# Designing a minibinder against a PadR family regulator

This site asked a binder to cover tyrosine and proline rings while satisfying the charged and polar groups between them. The target was a transcription regulator PadR N-terminal domain-containing protein from Bacillales. All structures and binding effects described here were computed, not measured.

Target sequence: MSLSLEIFILGILSEGHSHPYEIKKTILKNLSDEENLKIKDGTLYYRFDTLLKKELIQKVEVVREANRPDKTMYAITDKGREVLKEDIYKSFKNFSNIKTVYSSILFLKHVDLQIVMFLVQEAIEKVKKQREQLINESAAEWWESRETEIDYGKKEDYHFVKNHFNEAIDFNLAGLEKFLAFLKQKQ

Starting binder, 68 residues: MSESFKSRTLEIVRSRVDGDPETLEVMAEYLMDKVLDQAGDKSEDEMIEMVKDAAEDMIEDLEEEDDD

A model of the two together, with the target as the first chain:
């Protein structure tokens, strides 16, 4: 939550001046991920205020609008741009699910793609190792030993869950490999 | 109307939240922008009730923020 939201705020402000509620609308309009990017107003306000107090963003102007209150506009600072780069690299470090880095992908122009490619390669190898371990593990033995007390209906239920879980891992791995290929094309 | 709405919104924030003036002004501006975006043809009194409701929701969100 907090790293992804911070990257969104800094990234949006790196591309132009904005104000707090407009940032929320921009995030929701472009990435409506109900599970990873759904943002409460207080959460956004808190993070925005924190970035302001850390001087990663700053007030730059007041814009007057007819029949509406004046709007305070904010911009990213030089320090904020450095933190944005650091946050993007941090998000790729030790990640395994591509959904957790959508915000970072949208702002790749701020970072060295060679570094990101290296981190993504490490993530791919981690996921491959985890996938191999799950295939070879005795987790199925736990469910199978319970079958002696339960009818064959539970065996089918277990196989459905196991197959779905394996398919989810394979889908994520394919996404990571596609992302790496996408990065290679940008070179 | 816009001066009155801003003044009333700021009072709502200041009465409910402790903070430095700049922090509370940011909160008030956020609430005003949200309510104005959603209000359509509502009266200022109706918008102020929307501000109160949104402020309470934000305060609950802030109480749940335990970062770092």
């Amino acid at each position: 939550m907090s790293l992804s939201l911070e990257i969104f705020i800094l990234g949006i402000l790196s591309e132009g001046h904005s104000h707090p509620y407009e940032i929320k609308k921009t995030i929701l309009k472009n990435l409506s991920d109900e599970e990873n990017l759904k943002i409460k107003d207080g959460t956004l306000y808190y993070r925005f205020d924190t970035l302001l107090k850390k001087e990663l963003i700053q007030k730059v102007e007041v814009v007057r609008e007819a029949n509406r209150p004046d709007k305070t506009m904010y911009a990213i600072t030089d320090k904020g741009r450095e933190v944005l780069k650091e946050d993007i690299y941090k998000s790729f470090k030790n990640f395994s699910n591509i959904k957790t880095v959508y915000s970072s992908i949208l702002f790749l122009k701020h970072v060295d793609l060679q570094i990101v490619m290296f981190l993504v390669q490490e993530a791919i190898e981690k996921v491959k190792k985890q996938r191999e371990q799950l295939i070879n593990e005795s987790a199925a033995e736990w469910w199978e030993s319970r079958e002696t007390e339960i009818d064959y209906g539970k065996k089918e239920d277990y196989h459905f869950v196991k197959n779905h879980f394996n398919e989810a891992i394979d889908f994520n791995l394919a996404g990571l490999e596609k992302f790496l290929a996408f990065l290679k094309q940008k070179q | 109307m816009s001066e009155s709405f801003k003044s009333r919104t700021l009072e709502i924030v200041r009465s409910r939240v402790d903070g430095d003036p700049e922090t509370l002004e940011v909160m008030a501006e956020y609430l005003m922008d949200k309510v104005l975006d959603q209000a359509g043809d509502k009266s200022e009194d109706e918008m102020i009730e929307m501000v109160k409701d949104a402020a309470e929701d934000m305060i609950e969100d802030l109480e749940e923020e335990d970062d770092d």

Binder helix 2 ran past target Y21, Y45 and the loop around P69, while helix 3 faced target K40 to Y46. Each candidate was an edited copy of the incumbent, the best binder so far.

Candidate 1. With E29K and D37N, the variant was predicted to bind far less strongly than the incumbent. In helix 2, E29 had hydrogen-bonded to target T72, and D37 had formed a salt bridge with target K25. No reliable complex emerged, perhaps because two acids were lost beside a surface with several basic residues.

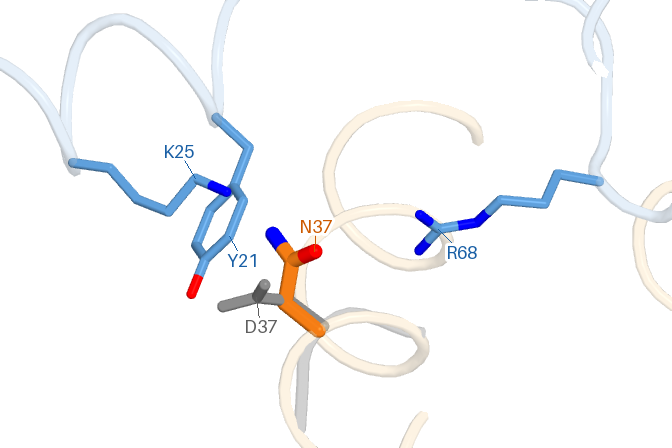
D37N overlaid on the earlier pose near target Y21, K25 and R68, with the old side chain gray, the new one orange and target residues blue. Here and below, any dashes link polar atoms that lie close in one sampled model; the text follows the consensus of the predictions, so the two can differ.

Candidate 2. Predicted affinity after F5Y, V26L, M27Q and E29Q was greatly reduced. Binder Y5 leaned on target P69, and L26 reached beyond target Y45 and F48 to D49 and L52. Both glutamines kept their predecessors' contacts, but binder L62 left target Y45. The extra bulk may have disturbed the fit.

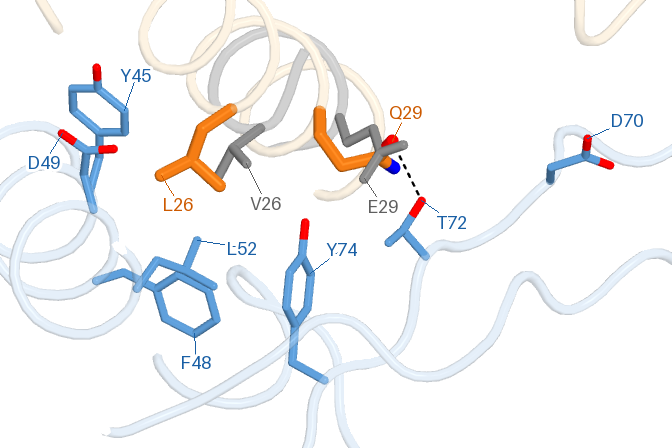
V26L and E29Q with target Y45, F48, D49, L52 and T72.

Candidate 3. Modelled binding after M27R and E65V moved downward. Binder R27 stayed against target Y45, while V65 traded a hydrogen bond to target T43 for contact with Y46. Binder D20 also lost its salt bridge to target K53, so the polar losses may have outweighed the gains.

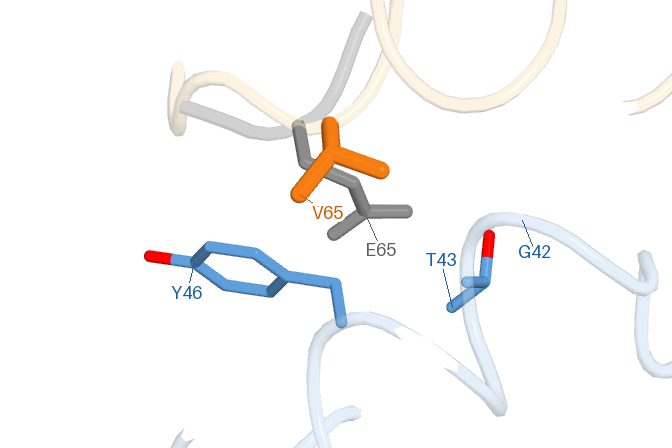
E65V beside target G42, T43 and Y46.

Candidate 4. The E22D, Y30R, D33Y and D37L variant, modelled with the target, seemed a far weaker binder and could not be placed with confidence. Binder Y30, D33 and D37 had surrounded target Y21, making polar links to D41, H19 and K25 respectively. Replacing all three plausibly dismantled that patch.

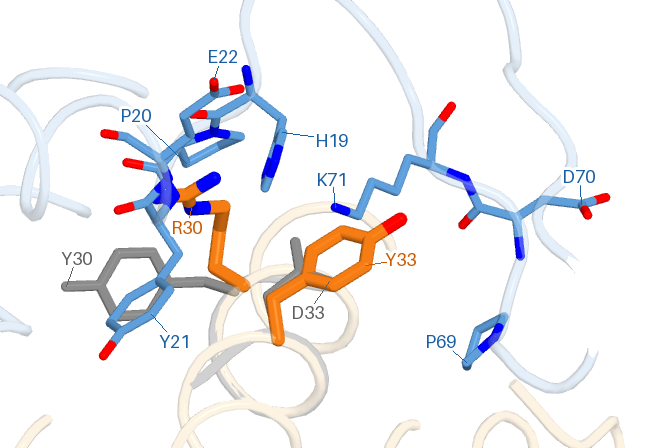
Y30R and D33Y overlaid on the earlier pose near target H19, P20, Y21 and P69.

Candidate 5. With E29Q and L62V, the variant was predicted to bind more strongly, and it became the incumbent. Binder Q29 kept the hydrogen bond to target T72, added another to its backbone and touched K71. The smaller V62 still covered target G42, Y45 and Y46, while binder D66 gained a hydrogen bond to Y46. Neither edit was tested alone.

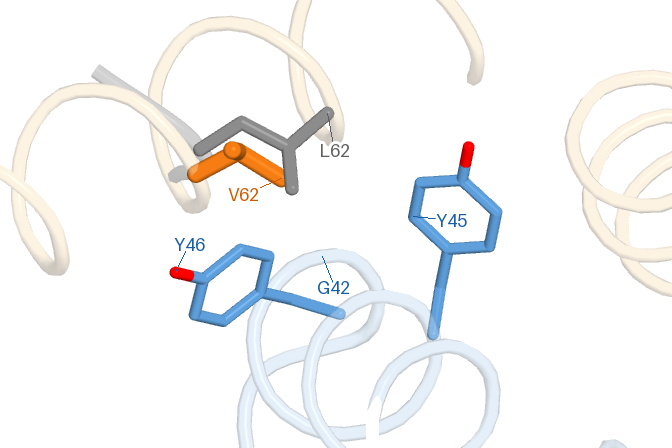
L62V beside target G42, Y45 and Y46.

Candidate 6. Computed affinity after D33L and M58F improved, and both edits were carried forward. Binder position 33 gave up a hydrogen bond to target H19 and now lay against Y21, P69 and K71, whose rings and aliphatic chain may suit leucine. In helix 3, F58 met target D41, G42 and Y45 as methionine had, but with a more rigid side chain.

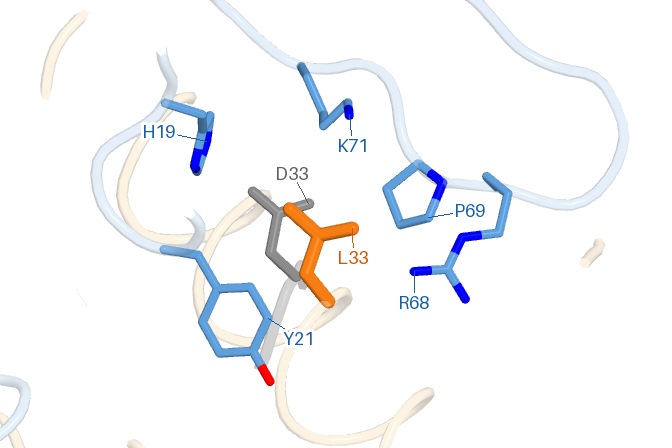
D33L among target H19, Y21, P69 and K71.

Candidate 7. Modelled binding after S2L and E65A moved neither up nor down appreciably, so the incumbent stayed. Binder L2 gained contact with target N67, R68 and P69, whereas A65 lost a hydrogen bond to target T43 and a salt bridge to R47. The effects may have cancelled, or both been small.

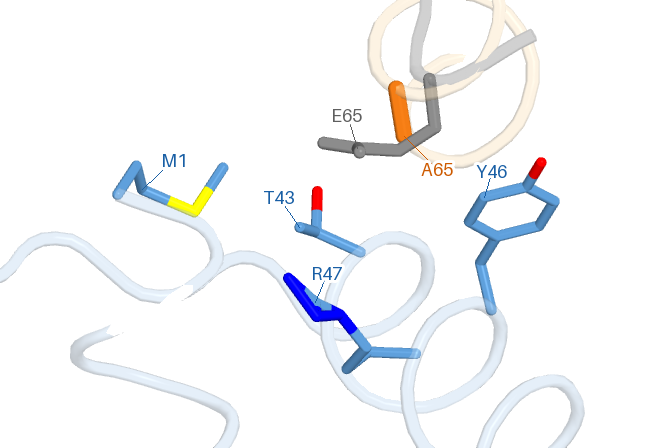
E65A beside target T43, Y46 and R47.

Candidate 8. The Y30M and K34V variant appeared a far weaker binder in the model. Both helix 2 positions still touched the target, but the tyrosine's hydrogen bond and the lysine's salt bridge to target D41 were gone. Covering that carboxylate without its polar partners was probably costly.

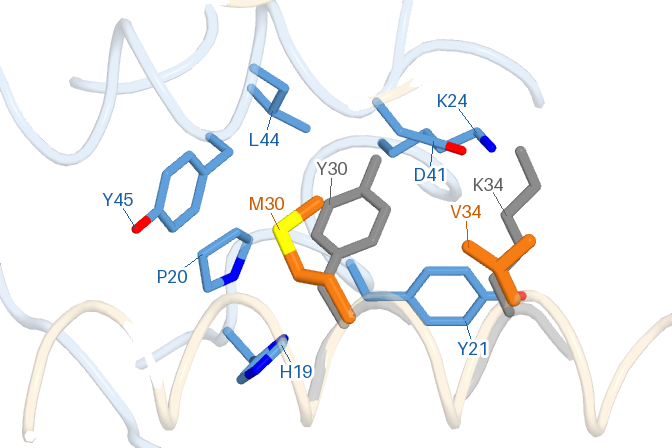
Y30M and K34V with target P20, Y21, D41 and Y45.

Candidate 9. With Q29L and D61A, the variant was expected to bind far less strongly, and its placement was uncertain. Binder Q29 had hydrogen-bonded to target H19 and T72, and binder D61 to the backbone of target G42. Neither hydrocarbon side chain could supply such bonds.

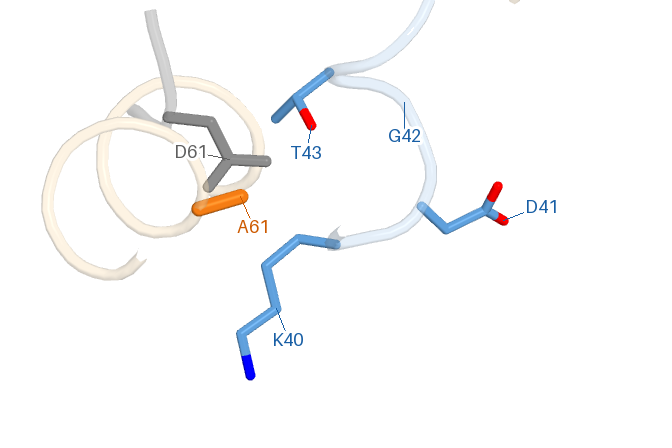
D61A near target K40, D41, G42 and T43.

Candidate 10. Predicted affinity after V26G, L36F, D61E and D66E improved, giving a new incumbent. Binder G26 relinquished target P20 and T72, while F36 extended from target P69 onto N67 and R68. Binder E61 preserved the bond to target G42, and E66 touched target Y46 without the former hydrogen bond. Binder D20 regained its salt bridge to target K53. Broader loop coverage or less crowding might have helped.

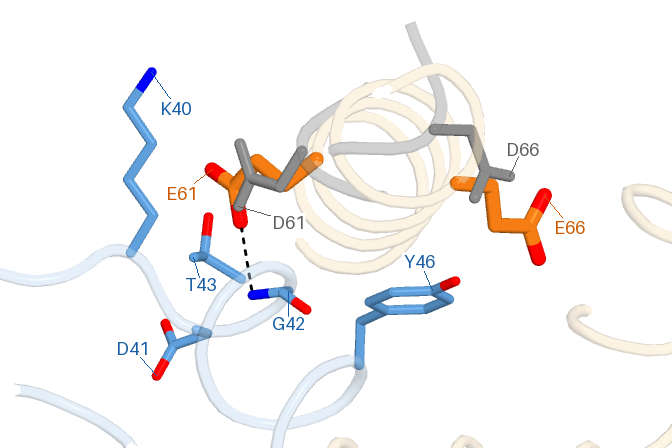
D61E and D66E with target K40, G42 and Y46.

Candidate 11. Computed binding after M27V and L33N moved downward. Binder V27 still met target Y45, and N33 gained a hydrogen bond to the backbone of target D70 but left H19. Binder V62 also lost target Y46. The new bond may not have repaid the cost of burying an amide.

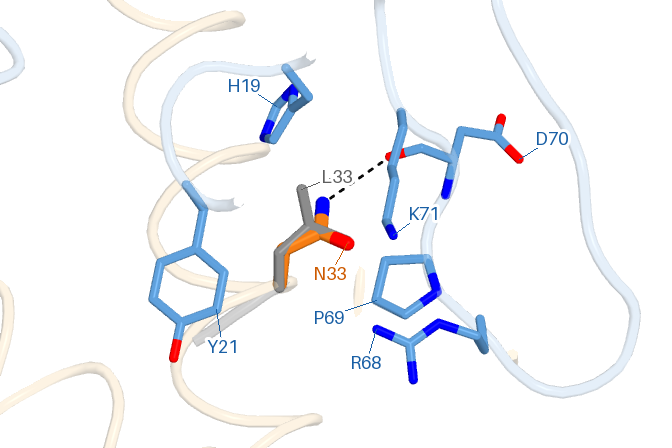
L33N among target H19, Y21, P69, D70 and K71.

Candidate 12. The modelled M1E and F36K variant seemed about equal to the incumbent and was not retained. Binder position 1 released target R68 and P69. Binder K36 kept touching P69 and hydrogen-bonded to the backbone of target N67, possibly compensating for the lost ring.

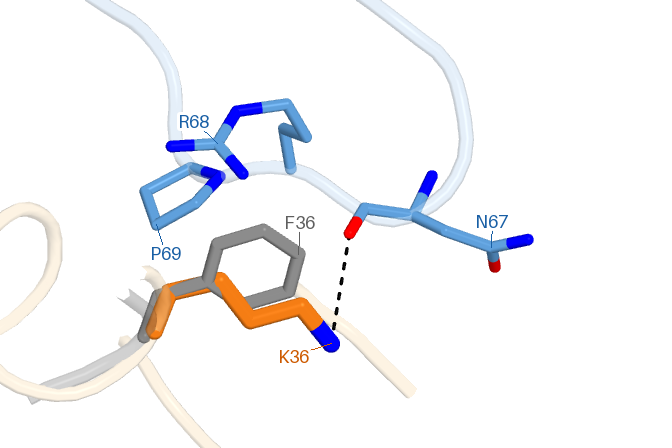
F36K beside target N67, R68 and P69.

Candidate 13. With M1A, D37N, V62L and E65I, the variant was predicted to bind less strongly. Binder A1 left the target loop, and L62 kept target G42 but lost Y46. Removing the two acids erased salt bridges to target K25 and R47, a plausible part of the decline.

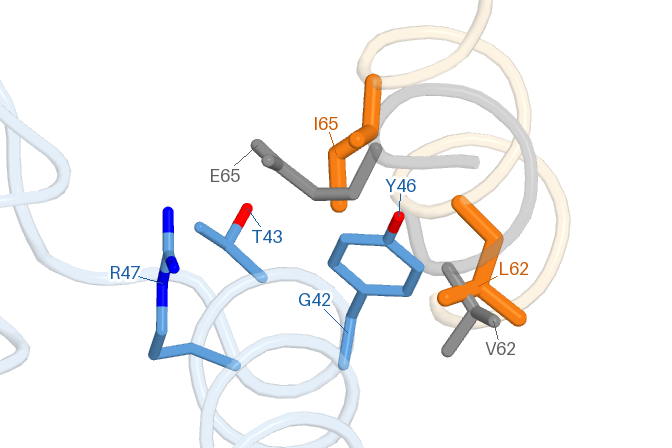
E65I and V62L with target G42, T43, Y46 and R47.

Candidate 14. Expected affinity after D20E and E61N was sharply reduced, with no dependable binding geometry. Binder D20, in a loop, had paired with target K53, and E61 had bonded to the target G42 backbone beside K40. An acid may suit that spot at the start of a target helix, though lengthening residue 20 could also have hurt.

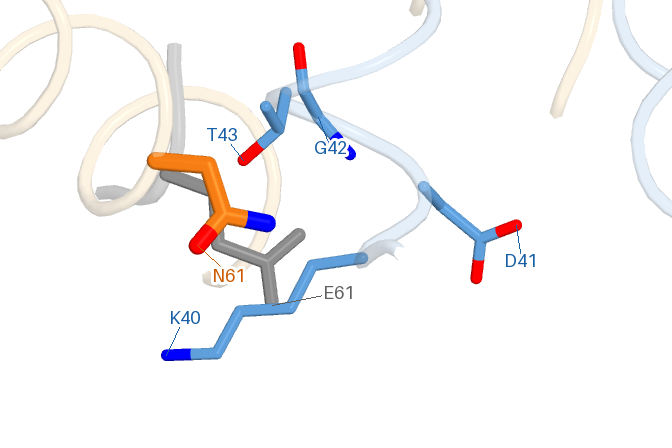
E61N overlaid on the earlier pose near target K40, D41, G42 and T43.

Candidate 15. Modelled binding after Q29H, K34M, F36R and D37N moved steeply downward. These helix 2 edits replaced the glutamine bonded to target H19, D70 and T72, the ring against the target loop, and the charged partners of target D41 and K25. No trustworthy structure emerged, and their effects could not be separated.

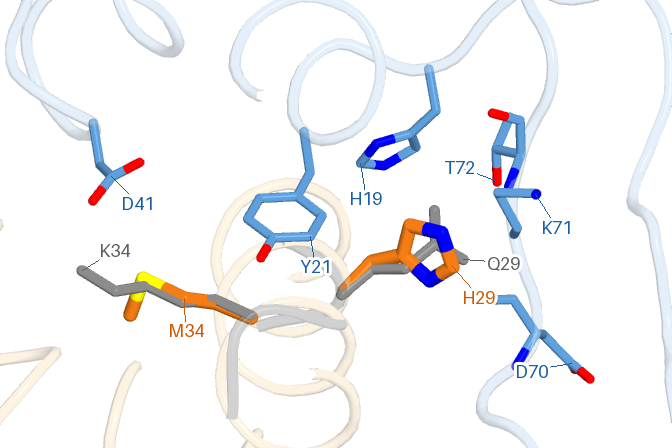
Q29H and K34M overlaid on the earlier pose near target H19, Y21, D41 and T72.

Candidate 16. The L33E and E65H variant, modelled in complex, seemed a weaker binder. Binder E33 lost target P69, and nearby Q29 lost its hydrogen bond to target H19. Binder H65 hydrogen-bonded to target T43 and Y46 but lacked the R47 salt bridge. Poorer nonpolar packing and the missing ion pair may both have contributed.

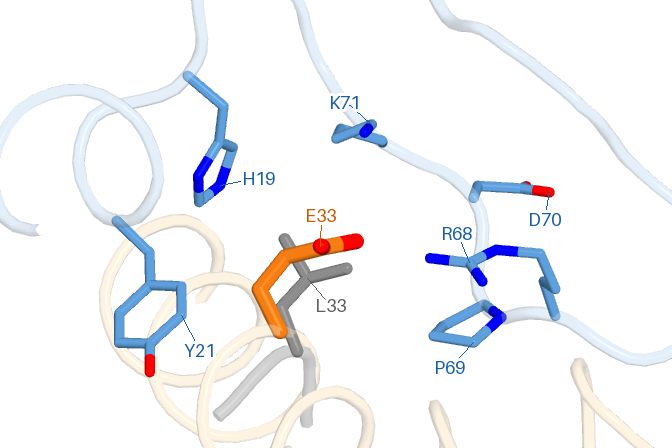
L33E among target H19, Y21, P69 and K71.

The best design was candidate 10, predicted to bind far more strongly than the start. It carried V26G, E29Q, D33L, L36F, M58F, D61E, L62V and D66E.

Final sequence: MSESFKSRTLEIVRSRVDGDPETLEGMAQYLMLKVFDQAGDKSEDEMIEMVKDAAEDFIEEVEEEEDD

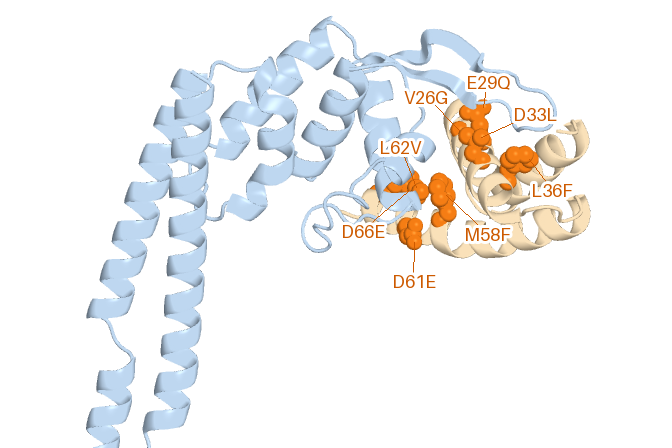
The final complex, with the target pale blue, the binder pale orange and side chains differing from the start as orange spheres.

Because edits always came in groups, preferences at single positions remained inferences. On binder helix 2, the predictions favored glutamine at 29 for target T72, tyrosine at 30 and lysine at 34 for target D41, and an acid at 37 for target K25. Among these polar anchors they favored leucine at 33, against target Y21 and P69. Position 26 needed no side chain, and 36 accepted phenylalanine or lysine.

On helix 3, they favored phenylalanine at 58 and compact valine at 62 over target G42, Y45 and Y46, with an acid at 61 near target K40. Glutamate at 65 paired with target R47, although alanine was tolerated alongside S2L. The predictions argued against stripping the polar partners of target D41, G42 and T72, or returning a polar side chain to binder position 33.